User: What stands out at this site on the target, a histidine kinase from Eubacteriales? The binder is an antibody Fv.

The target sequence is: MVCMMINEGDKRLYIDALNEIAEHLGHSIKNPISISLLCLEFGITNDQKGKIYVAFNQILQKYSFDDLEVKLFKDAVIDIVPEMDKYDNVIKALIKAFAENLIFDLLPFARTMDD

The starting binder is: VH: QVQLPESGPRLVKPSETLSLTCSVSGESIFRKRVLWTWIRQHPGKGLEWIGNINFDAFPLYSPSLKTRLTISIDTSKNQFYLRLNSATAADTAVYYCARVEGPDSSDDSGGPHMSVWGQGTTVTVSS VL: DIVMTQSPLSLPVTPGEPASISCRSSQSLVDSNGNTYLDWYLQKPGQSPQLLIYLASKRASGVPDRFSGSGSGTYFTLKISRVEAEDVGVYYCMQIRHNRITFGQGTKVEIK

The two are predicted to dock like this:
């Protein structure tokens, strides 16, 4: 285990190293393996990531599968992270990453978004 | 073989915090699509879900307990925890931890279920 | 949250005869793939609960053939084709939609 003190000047290098490794493992906006890496790339804090987790589960509680659409998830993300209004492809990547990693019954909807 | 022993004080005084540890052995607690779960059972009553936590440390809580409840996870110790503030006699119960396994993306038709349960620990809240 | 309601709450049985327990959910437990997020658990006296059935109808490893689950949408049934003395205990239905869990009240099965 490496114990490192990460300053602001090293932050980009750290993210670039993670992106290089993750790309080798197949992580991309179309195949999002890591929620945390998406969050780092797009300025989503860990607290906001947790709020998104709750919000996505609340959408699934409120709407039946036939009524699910990306806009519901986008509106919830924008309410938490207003800067994400301009990133439609990132919203879809977040849905896929949360489905693959954390939220069991989001998988069927996430799979409808494949190209 | 995966085991989930619960541990912590068996007697808690009213108004104090009820604190329990679930120690995961036989696998890493850092696993996607798993909910590390707390459940309790009051004397002579049925099972009640308390809450769960995922490997990213995001909890979900039962609405009836949410205001007093904290669930946390420590991947370096391979443990997850229950803290219930302002304990009362109504919190006297057997407390279980359990692993909920989610569906596998490989389409082997797995679904969420509690495949592993702890043995349970009795916590009494009394003066 | 989704409310789970079991019936009956007490079920005295005679060994060798069939038994049936029902469970109703306040919302559909079926996803778009047809998977039903409904489990059945048995808690034998003095023991932790154990998984019997998941996805409404799939038997967990080591569970005898006499146990079967069925149902869809909001109504579910656990059947024991021939009750044995070792089947006594409390049976719970449980749902896991949206990463949240709700149990039924339990059905106490005992020998009459």
């Amino acid at each position: 285990m490496v114990c490192m003190m990460i300053n602001e000047g090293d932050k980009r290098l750290y993210i670039d190293a993670l992106n290089e490794i993750a790309e080798h493992l197949g992580h991309s906006i179309k195949n999002p393996i890591s929620i945390s890496l998406l969050c780092l790339e797009f300025g989503i804090t860990n607290d906001q990531k947790g709020k998104i987790y709750v919000a996505f589960n609340q959408i699934l509680q409120k709407y039946s599968f036939d009524d699910l659409e990306v806009k519901l998830f986008k509106d919830a993300v924008i309410d938490i992270v207003p800067e994400m209004d301009k990133y439609d492809n990132v919203i879809k990547a977040l849905i896929k990453a949360f489905a693959e990693n954390l939220i069991f019954d989001l998988l069927p909807f996430a799979r409808t978004m494949d190209d | 073989q995966v085991q989930l022993p619960e541990s912590g004080p068996r007697l808690v005084k009213p108004s104090e915090t009820l604190s329990l540890t679930c120690s995961v052995s036989g696998e890493s607690i850092f696993r996607k699509r798993v909910l590390w779960t707390w459940i309790r059972q009051h004397p002579g009553k049925g099972l009640e879900w308390i809450g769960n936590i995922n490997f990213d440390a995001f909890p979900l809580y039962s609405p009836s307990l949410k205001t007093r409840l904290t669930i946390s996870i420590d991947t370096s110790k391979n443990q997850f925890y229950l803290r219930l503030n302002s304990a009362t006699a109504a919190d006297t119960a057997v407390y279980y931890c359990a692993r909920v396994e989610g569906p596998d993306s490989s389409d082997d038709s797995g679904g969420p279920h509690m495949s592993v349960w702890g043995q349970g620990t009795t916590v009494t809240v009394s003066s | 949250d989704i409310v789970m309601t079991q019936s009956p709450l007490s079920l005295p049985v005679t060994p060798g005869e069939p038994a049936s327990i029902s469970c109703r959910s306040s919302q559909s437990l079926v996803d778009s793939n047809g998977n039903t997020y409904l489990d059945w658990y048995l808690q034998k006296p003095g023991q932790s609960p154990q998984l019997l059935i998941y996805l409404a109808s799939k038997r967990a490893s080591g569970v005898p053939d006499r146990f079967s689950g069925s149902g869809s949408g909001t109504y579910f049934t656990l059947k024991i084709s021939r009750v044995e003395a070792e089947d006594v205990g409390v049976y719970y239905c449980m749902q896991i939609r949206h990463n949240r869990i709700t149990f039924g009240q339990g059905t106490k099965v005992e020998i009459k």

Model: A phenylalanine, Phe104, which sits in a loop between helices and touches CDR-H1, CDR-H3 and CDR-L3. Heavy and light chain residues carry H: and L:, target residues have no prefix, and numbering is sequential along each chain. All structures and outcomes here are computed, not measured.

User: What does L:aspartate 31 to histidine do? This CDR-L1 residue rests against Pro108.

Model: The swap is predicted to weaken binding. The variant cannot be placed reliably on the target, so its contacts are unknown. The lost charge or the bulkier ring may be responsible.

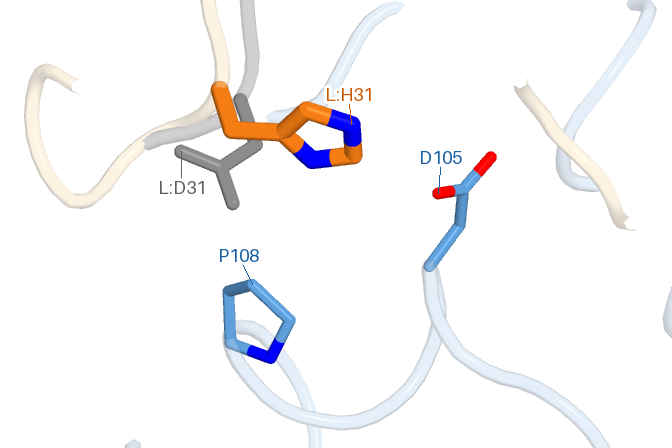
L:aspartate 31 to histidine near Asp105 and Pro108, with the old side chain gray, the new one orange and target residues blue. The close-ups each come from a single predicted structure, whose polar contacts are dashed; the text counts only contacts that most of the models share.

User: And H:valine 34 to serine, in CDR-H1? The valine only grazes Phe104.

Model: Predicted binding is reduced, again without a trustworthy pose. So faint a contact explains little, though the hydrophobic valine may support the shape of its own loop.

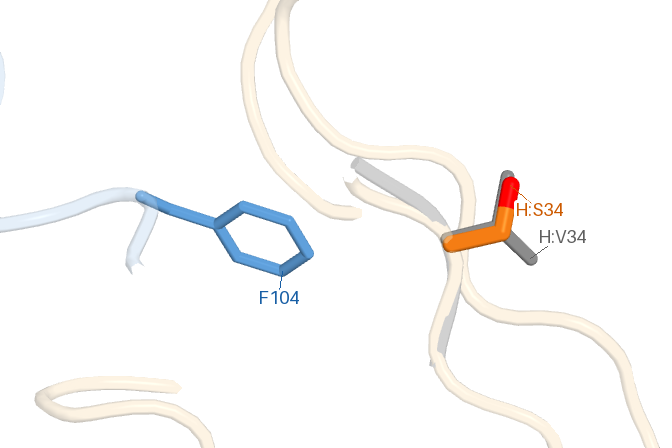
H:valine 34 to serine, shown with Phe104.

User: In CDR-H2, H:Leu60 lies against Tyr53. How does H:leucine 60 to valine fare?

Model: It is expected to hurt. No dependable binding geometry emerges, but valine is shorter and might fail to reach the tyrosine ring.

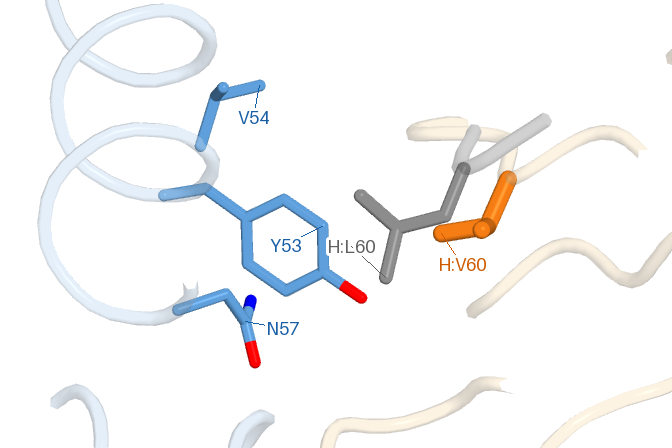
H:leucine 60 to valine, with Tyr53, Val54 and Asn57.

User: What about H:serine 105 to glutamine? The backbone of this CDR-H3 serine hydrogen-bonds to Arg111.

Model: Predicted binding is essentially unchanged, and the serine stays. Glutamine gives up that bond and just brushes Glu100. H:Asp108 gains contact with Leu107 but nears the like-charged Glu100, while H:Arg33 approaches Arg111. Either the changes offset each other or the bond matters little.

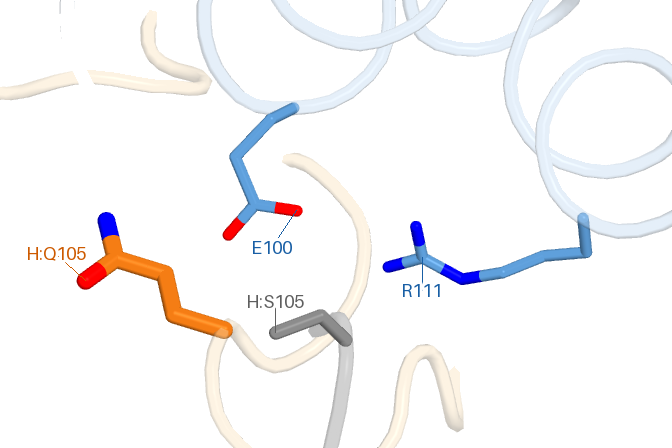
H:serine 105 to glutamine, with Glu100 and Arg111.

User: H:Phe55 in CDR-H2 packs against Leu102. What comes of H:phenylalanine 55 to asparagine?

Model: Predicted affinity decreases. Asparagine hardly reaches Asn101 and Leu102, and H:Lys32 loses its contact with Asn101. A small polar amide is probably a poor partner for the hydrophobic leucine.

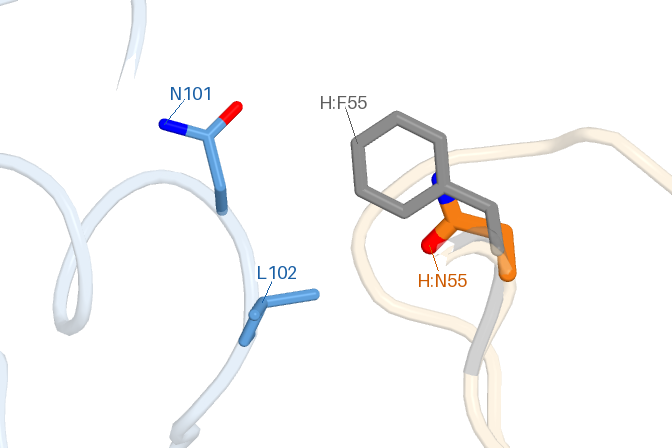
H:phenylalanine 55 to asparagine, beside Asn101 and Leu102.

User: How about H:lysine 32 to asparagine, where the lysine in CDR-H1 leans on Asn101?

Model: Predicted binding stays about the same, so the lysine is kept. Asparagine preserves the contact and adds a hydrogen bond to Asn101, which may merely replace one with water.

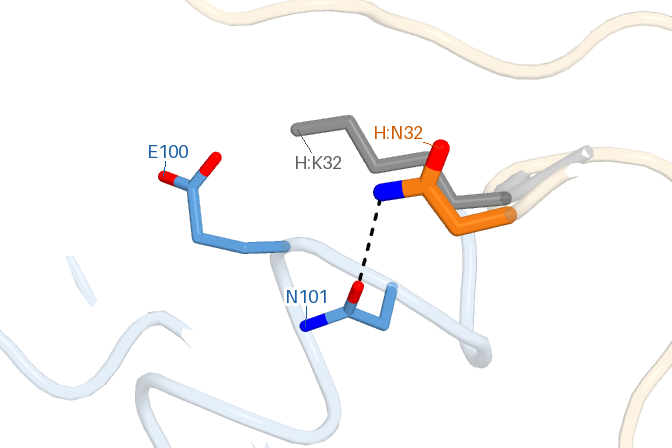
H:lysine 32 to asparagine, with Glu100 and Asn101.

User: Next door, H:Arg33 touches Glu100, Asn101 and Phe104, with a backbone-to-backbone hydrogen bond to Asn101. What does H:arginine 33 to glutamine do?

Model: It is predicted to strengthen binding greatly, and this variant becomes the current lead. Glutamine keeps those contacts and adds hydrogen bonds to the backbone of Ala99 and Glu100. Its compact, neutral amide seems well suited to the backbone where this helix ends. Elsewhere, L:Asp31 gains Phe65, and L:His98 gains Asn57 while losing its side-chain hydrogen bond to Asp105.

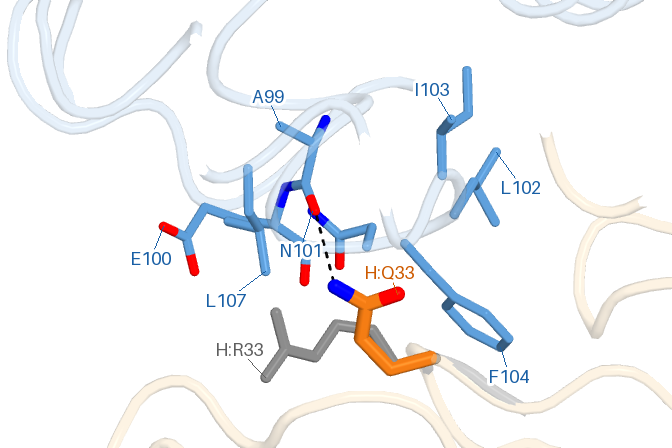
H:arginine 33 to glutamine, with Ala99, Glu100, Asn101 and Phe104.

User: On that lead, what about H:phenylalanine 55 to tyrosine? The phenylalanine still sits against Leu102.

Model: Predicted affinity decreases sharply. Tyrosine also packs on Leu102, so the contacts do not explain the drop. Taken with the asparagine variant, it suggests that polar groups are unwelcome here.

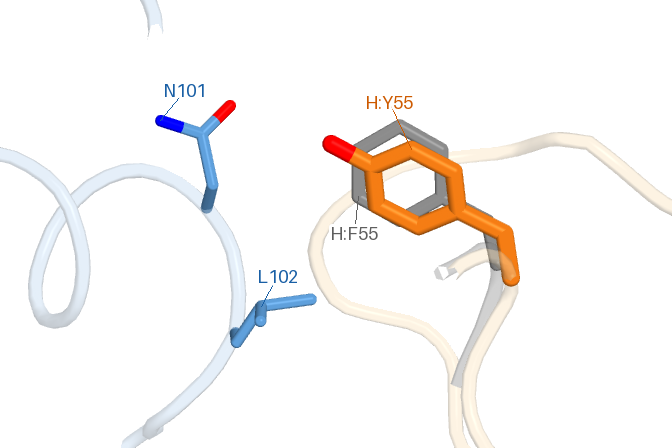
H:phenylalanine 55 to tyrosine, beside Asn101 and Leu102.

User: L:Asp31 now touches Phe65 as well as Pro108. How does L:aspartate 31 to histidine behave in this setting?

Model: Predicted binding is greatly reduced. Histidine keeps Pro108, leaves Phe65, and packs on Asp105 while hydrogen-bonding to its backbone. L:Arg97 meanwhile loses its packing and salt bridge with Asp105. The ring may displace that arginine, at a cost the new bond cannot repay.

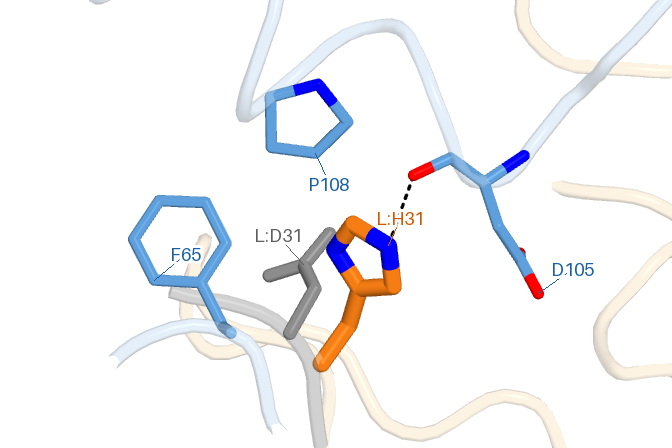
L:aspartate 31 to histidine, with Phe65, Asp105 and Pro108.

User: What happens with L:histidine 98 to alanine? This CDR-L3 histidine contacts Asn57, Leu60 and Gln61, and its backbone hydrogen-bonds to Asp105.

Model: Predicted binding is improved, making this the current lead, with H:Gln33 carried along. Alanine retains all those contacts. L:Tyr37 gains Phe65 and L:Arg100 gains Gln61, although L:Arg97 packs less against Asp105. The ring appears dispensable, and a methyl group may let the loop settle closer to the helix.

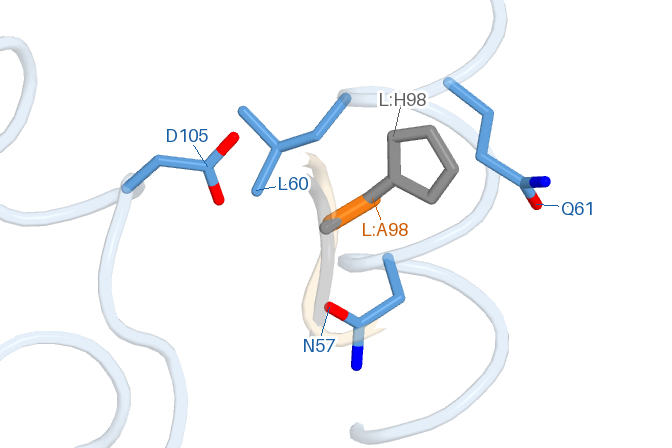
L:histidine 98 to alanine, with Asn57, Leu60, Gln61 and Asp105.

User: And H:glutamine 33 to tryptophan? The glutamine bonds to the backbone of Ala99, Glu100 and Asn101, and touches Phe104.

Model: That is expected to hurt badly, so glutamine stays. Tryptophan spreads onto Ala99 and Leu107 and keeps the bonds to Glu100 and Asn101, but loses the one to Ala99. H:Pro103 also comes away from Phe104 and Leu107, suggesting that the indole crowds out CDR-H3. New light-chain hydrogen bonds to the backbone of Gln61 and Tyr63 apparently cannot compensate.

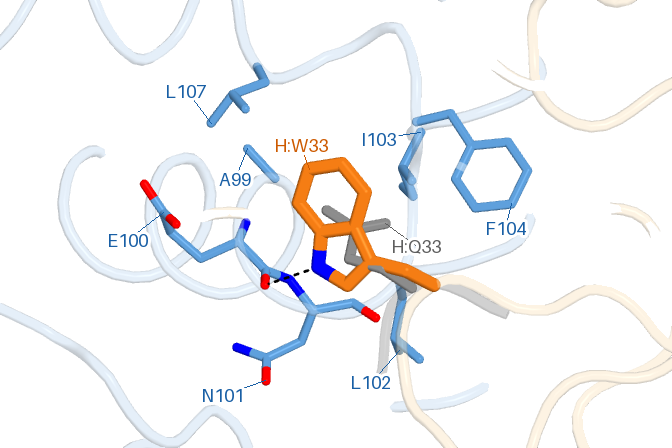
H:glutamine 33 to tryptophan, with Ala99, Glu100, Phe104 and Leu107.

User: L:Asn99 in CDR-L3 hydrogen-bonds to Tyr53 and to the backbone of Leu102 and Phe104, and packs on Ile103. What about L:asparagine 99 to glutamine?

Model: The swap is predicted to weaken binding. Glutamine keeps the Tyr53, Leu102 and Ile103 interactions, but touches Phe104 without bonding to it. L:Arg97 loses its salt bridge to Asp105, though it gains a bond to the Tyr63 backbone and CDR-H2 gains packing on Leu102. The extra methylene probably pushes the amide out of register.

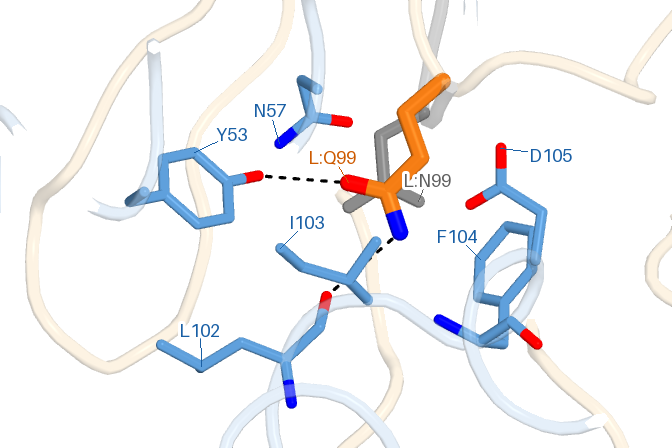
L:asparagine 99 to glutamine, with Tyr53, Leu102, Ile103 and Phe104.

User: What is the effect of H:leucine 60 to arginine, at the contact with Tyr53?

Model: Predicted affinity decreases steeply, and the variant's placement is too uncertain to read contacts from. Since valine is also disfavored, the position seems to need both leucine's size and its nonpolar character.

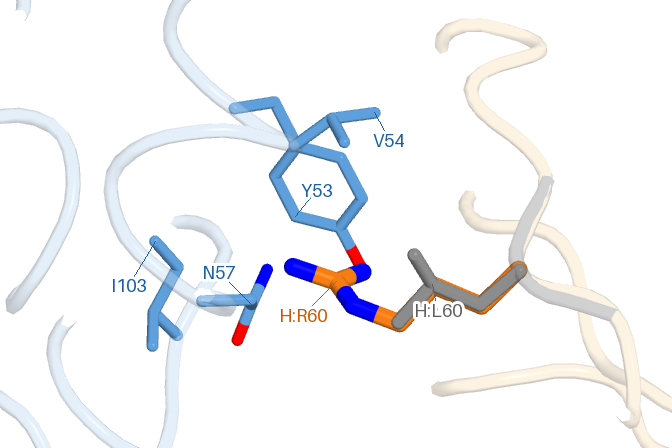
H:leucine 60 to arginine, laid onto the earlier design's pose, with Tyr53, Val54, Asn57 and Ile103.

User: H:Asp56 in CDR-H2 forms a salt bridge with Lys49. How does H:aspartate 56 to asparagine compare?

Model: Predicted binding holds roughly steady, and the lead keeps its aspartate. Asparagine hydrogen-bonds to Lys49 and touches Leu102, so a neutral partner seems to serve about as well as a charged one.

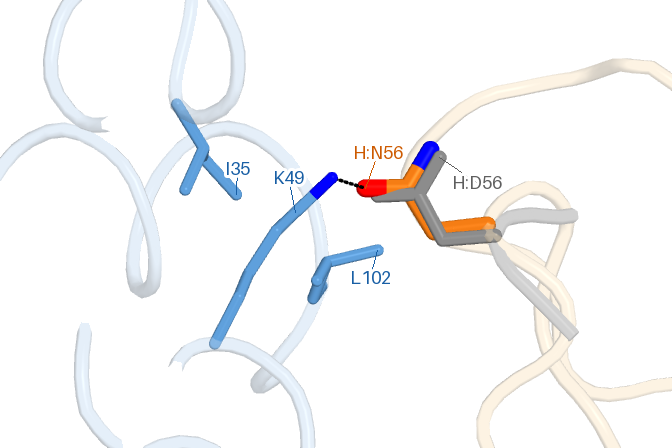
H:aspartate 56 to asparagine, with Ile35, Lys49 and Leu102.

User: And L:alanine 98 to lysine? The alanine nestles against Asn57, Leu60 and Gln61, with its backbone bonded to Asp105.

Model: Predicted binding is much reduced. Lysine keeps Leu60, Gln61 and the backbone bond but loses Asn57. L:Asp31 and L:Tyr37 both leave Phe65, with L:Ser32 touching it instead, and L:Arg97 trades a bond to the Leu60 backbone for packing on Asp105. As with histidine, a larger side chain probably keeps the light chain from seating well.

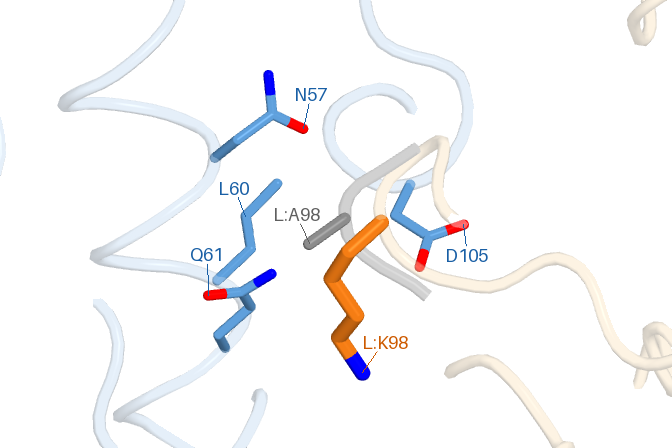
L:alanine 98 to lysine, with Asn57, Leu60, Gln61 and Asp105.

User: Which design comes out best overall?

Model: The one combining H:arginine 33 to glutamine with L:histidine 98 to alanine. Its predicted binding is greatly improved over the start, and its interface is modelled with confidence.

Its sequence is: VH: QVQLPESGPRLVKPSETLSLTCSVSGESIFRKQVLWTWIRQHPGKGLEWIGNINFDAFPLYSPSLKTRLTISIDTSKNQFYLRLNSATAADTAVYYCARVEGPDSSDDSGGPHMSVWGQGTTVTVSS VL: DIVMTQSPLSLPVTPGEPASISCRSSQSLVDSNGNTYLDWYLQKPGQSPQLLIYLASKRASGVPDRFSGSGSGTYFTLKISRVEAEDVGVYYCMQIRANRITFGQGTKVEIK

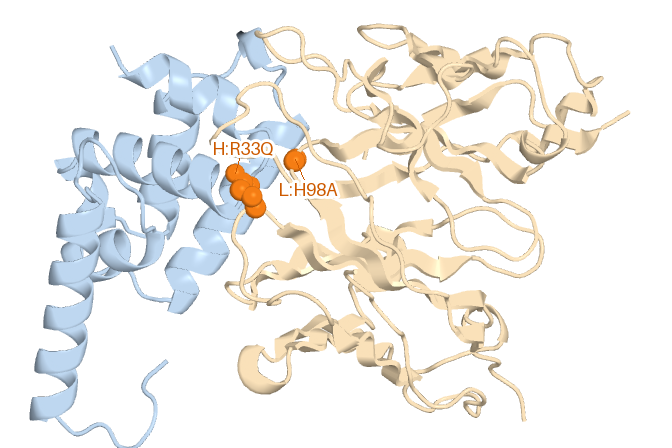
The whole final complex, with the target pale blue, the binder pale orange and the side chains that differ from the start as orange spheres.

User: So what does this target want from a binder?

Model: The predictions favor a close fit around the stretch from Ala99 to Asp105. Nonpolar residues, including H:Leu35, H:Val100, H:Pro103, H:Pro112 and L:Ile96, surround Phe104, though none of these is tested by a swap. The nearby target backbone is best served by amides of the right length, H:Gln33 and L:Asn99. Leu102 prefers the plain ring of H:Phe55, Tyr53 prefers H:Leu60, and the helix at Asn57, Leu60 and Gln61 prefers the small L:Ala98.

The predictions also favor keeping H:Val34, L:Asp31 and the salt bridge from L:Arg97 to Asp105, whose loss accompanies weaker predicted binding in different variants. H:Lys32, H:Asp56 and H:Ser105 each tolerate a neutral amide. The things to avoid are bulk at heavy position 33 and light positions 31 and 98, extra length at light position 99, polar groups at heavy position 55, and a shorter or charged side chain facing Tyr53 from heavy position 60.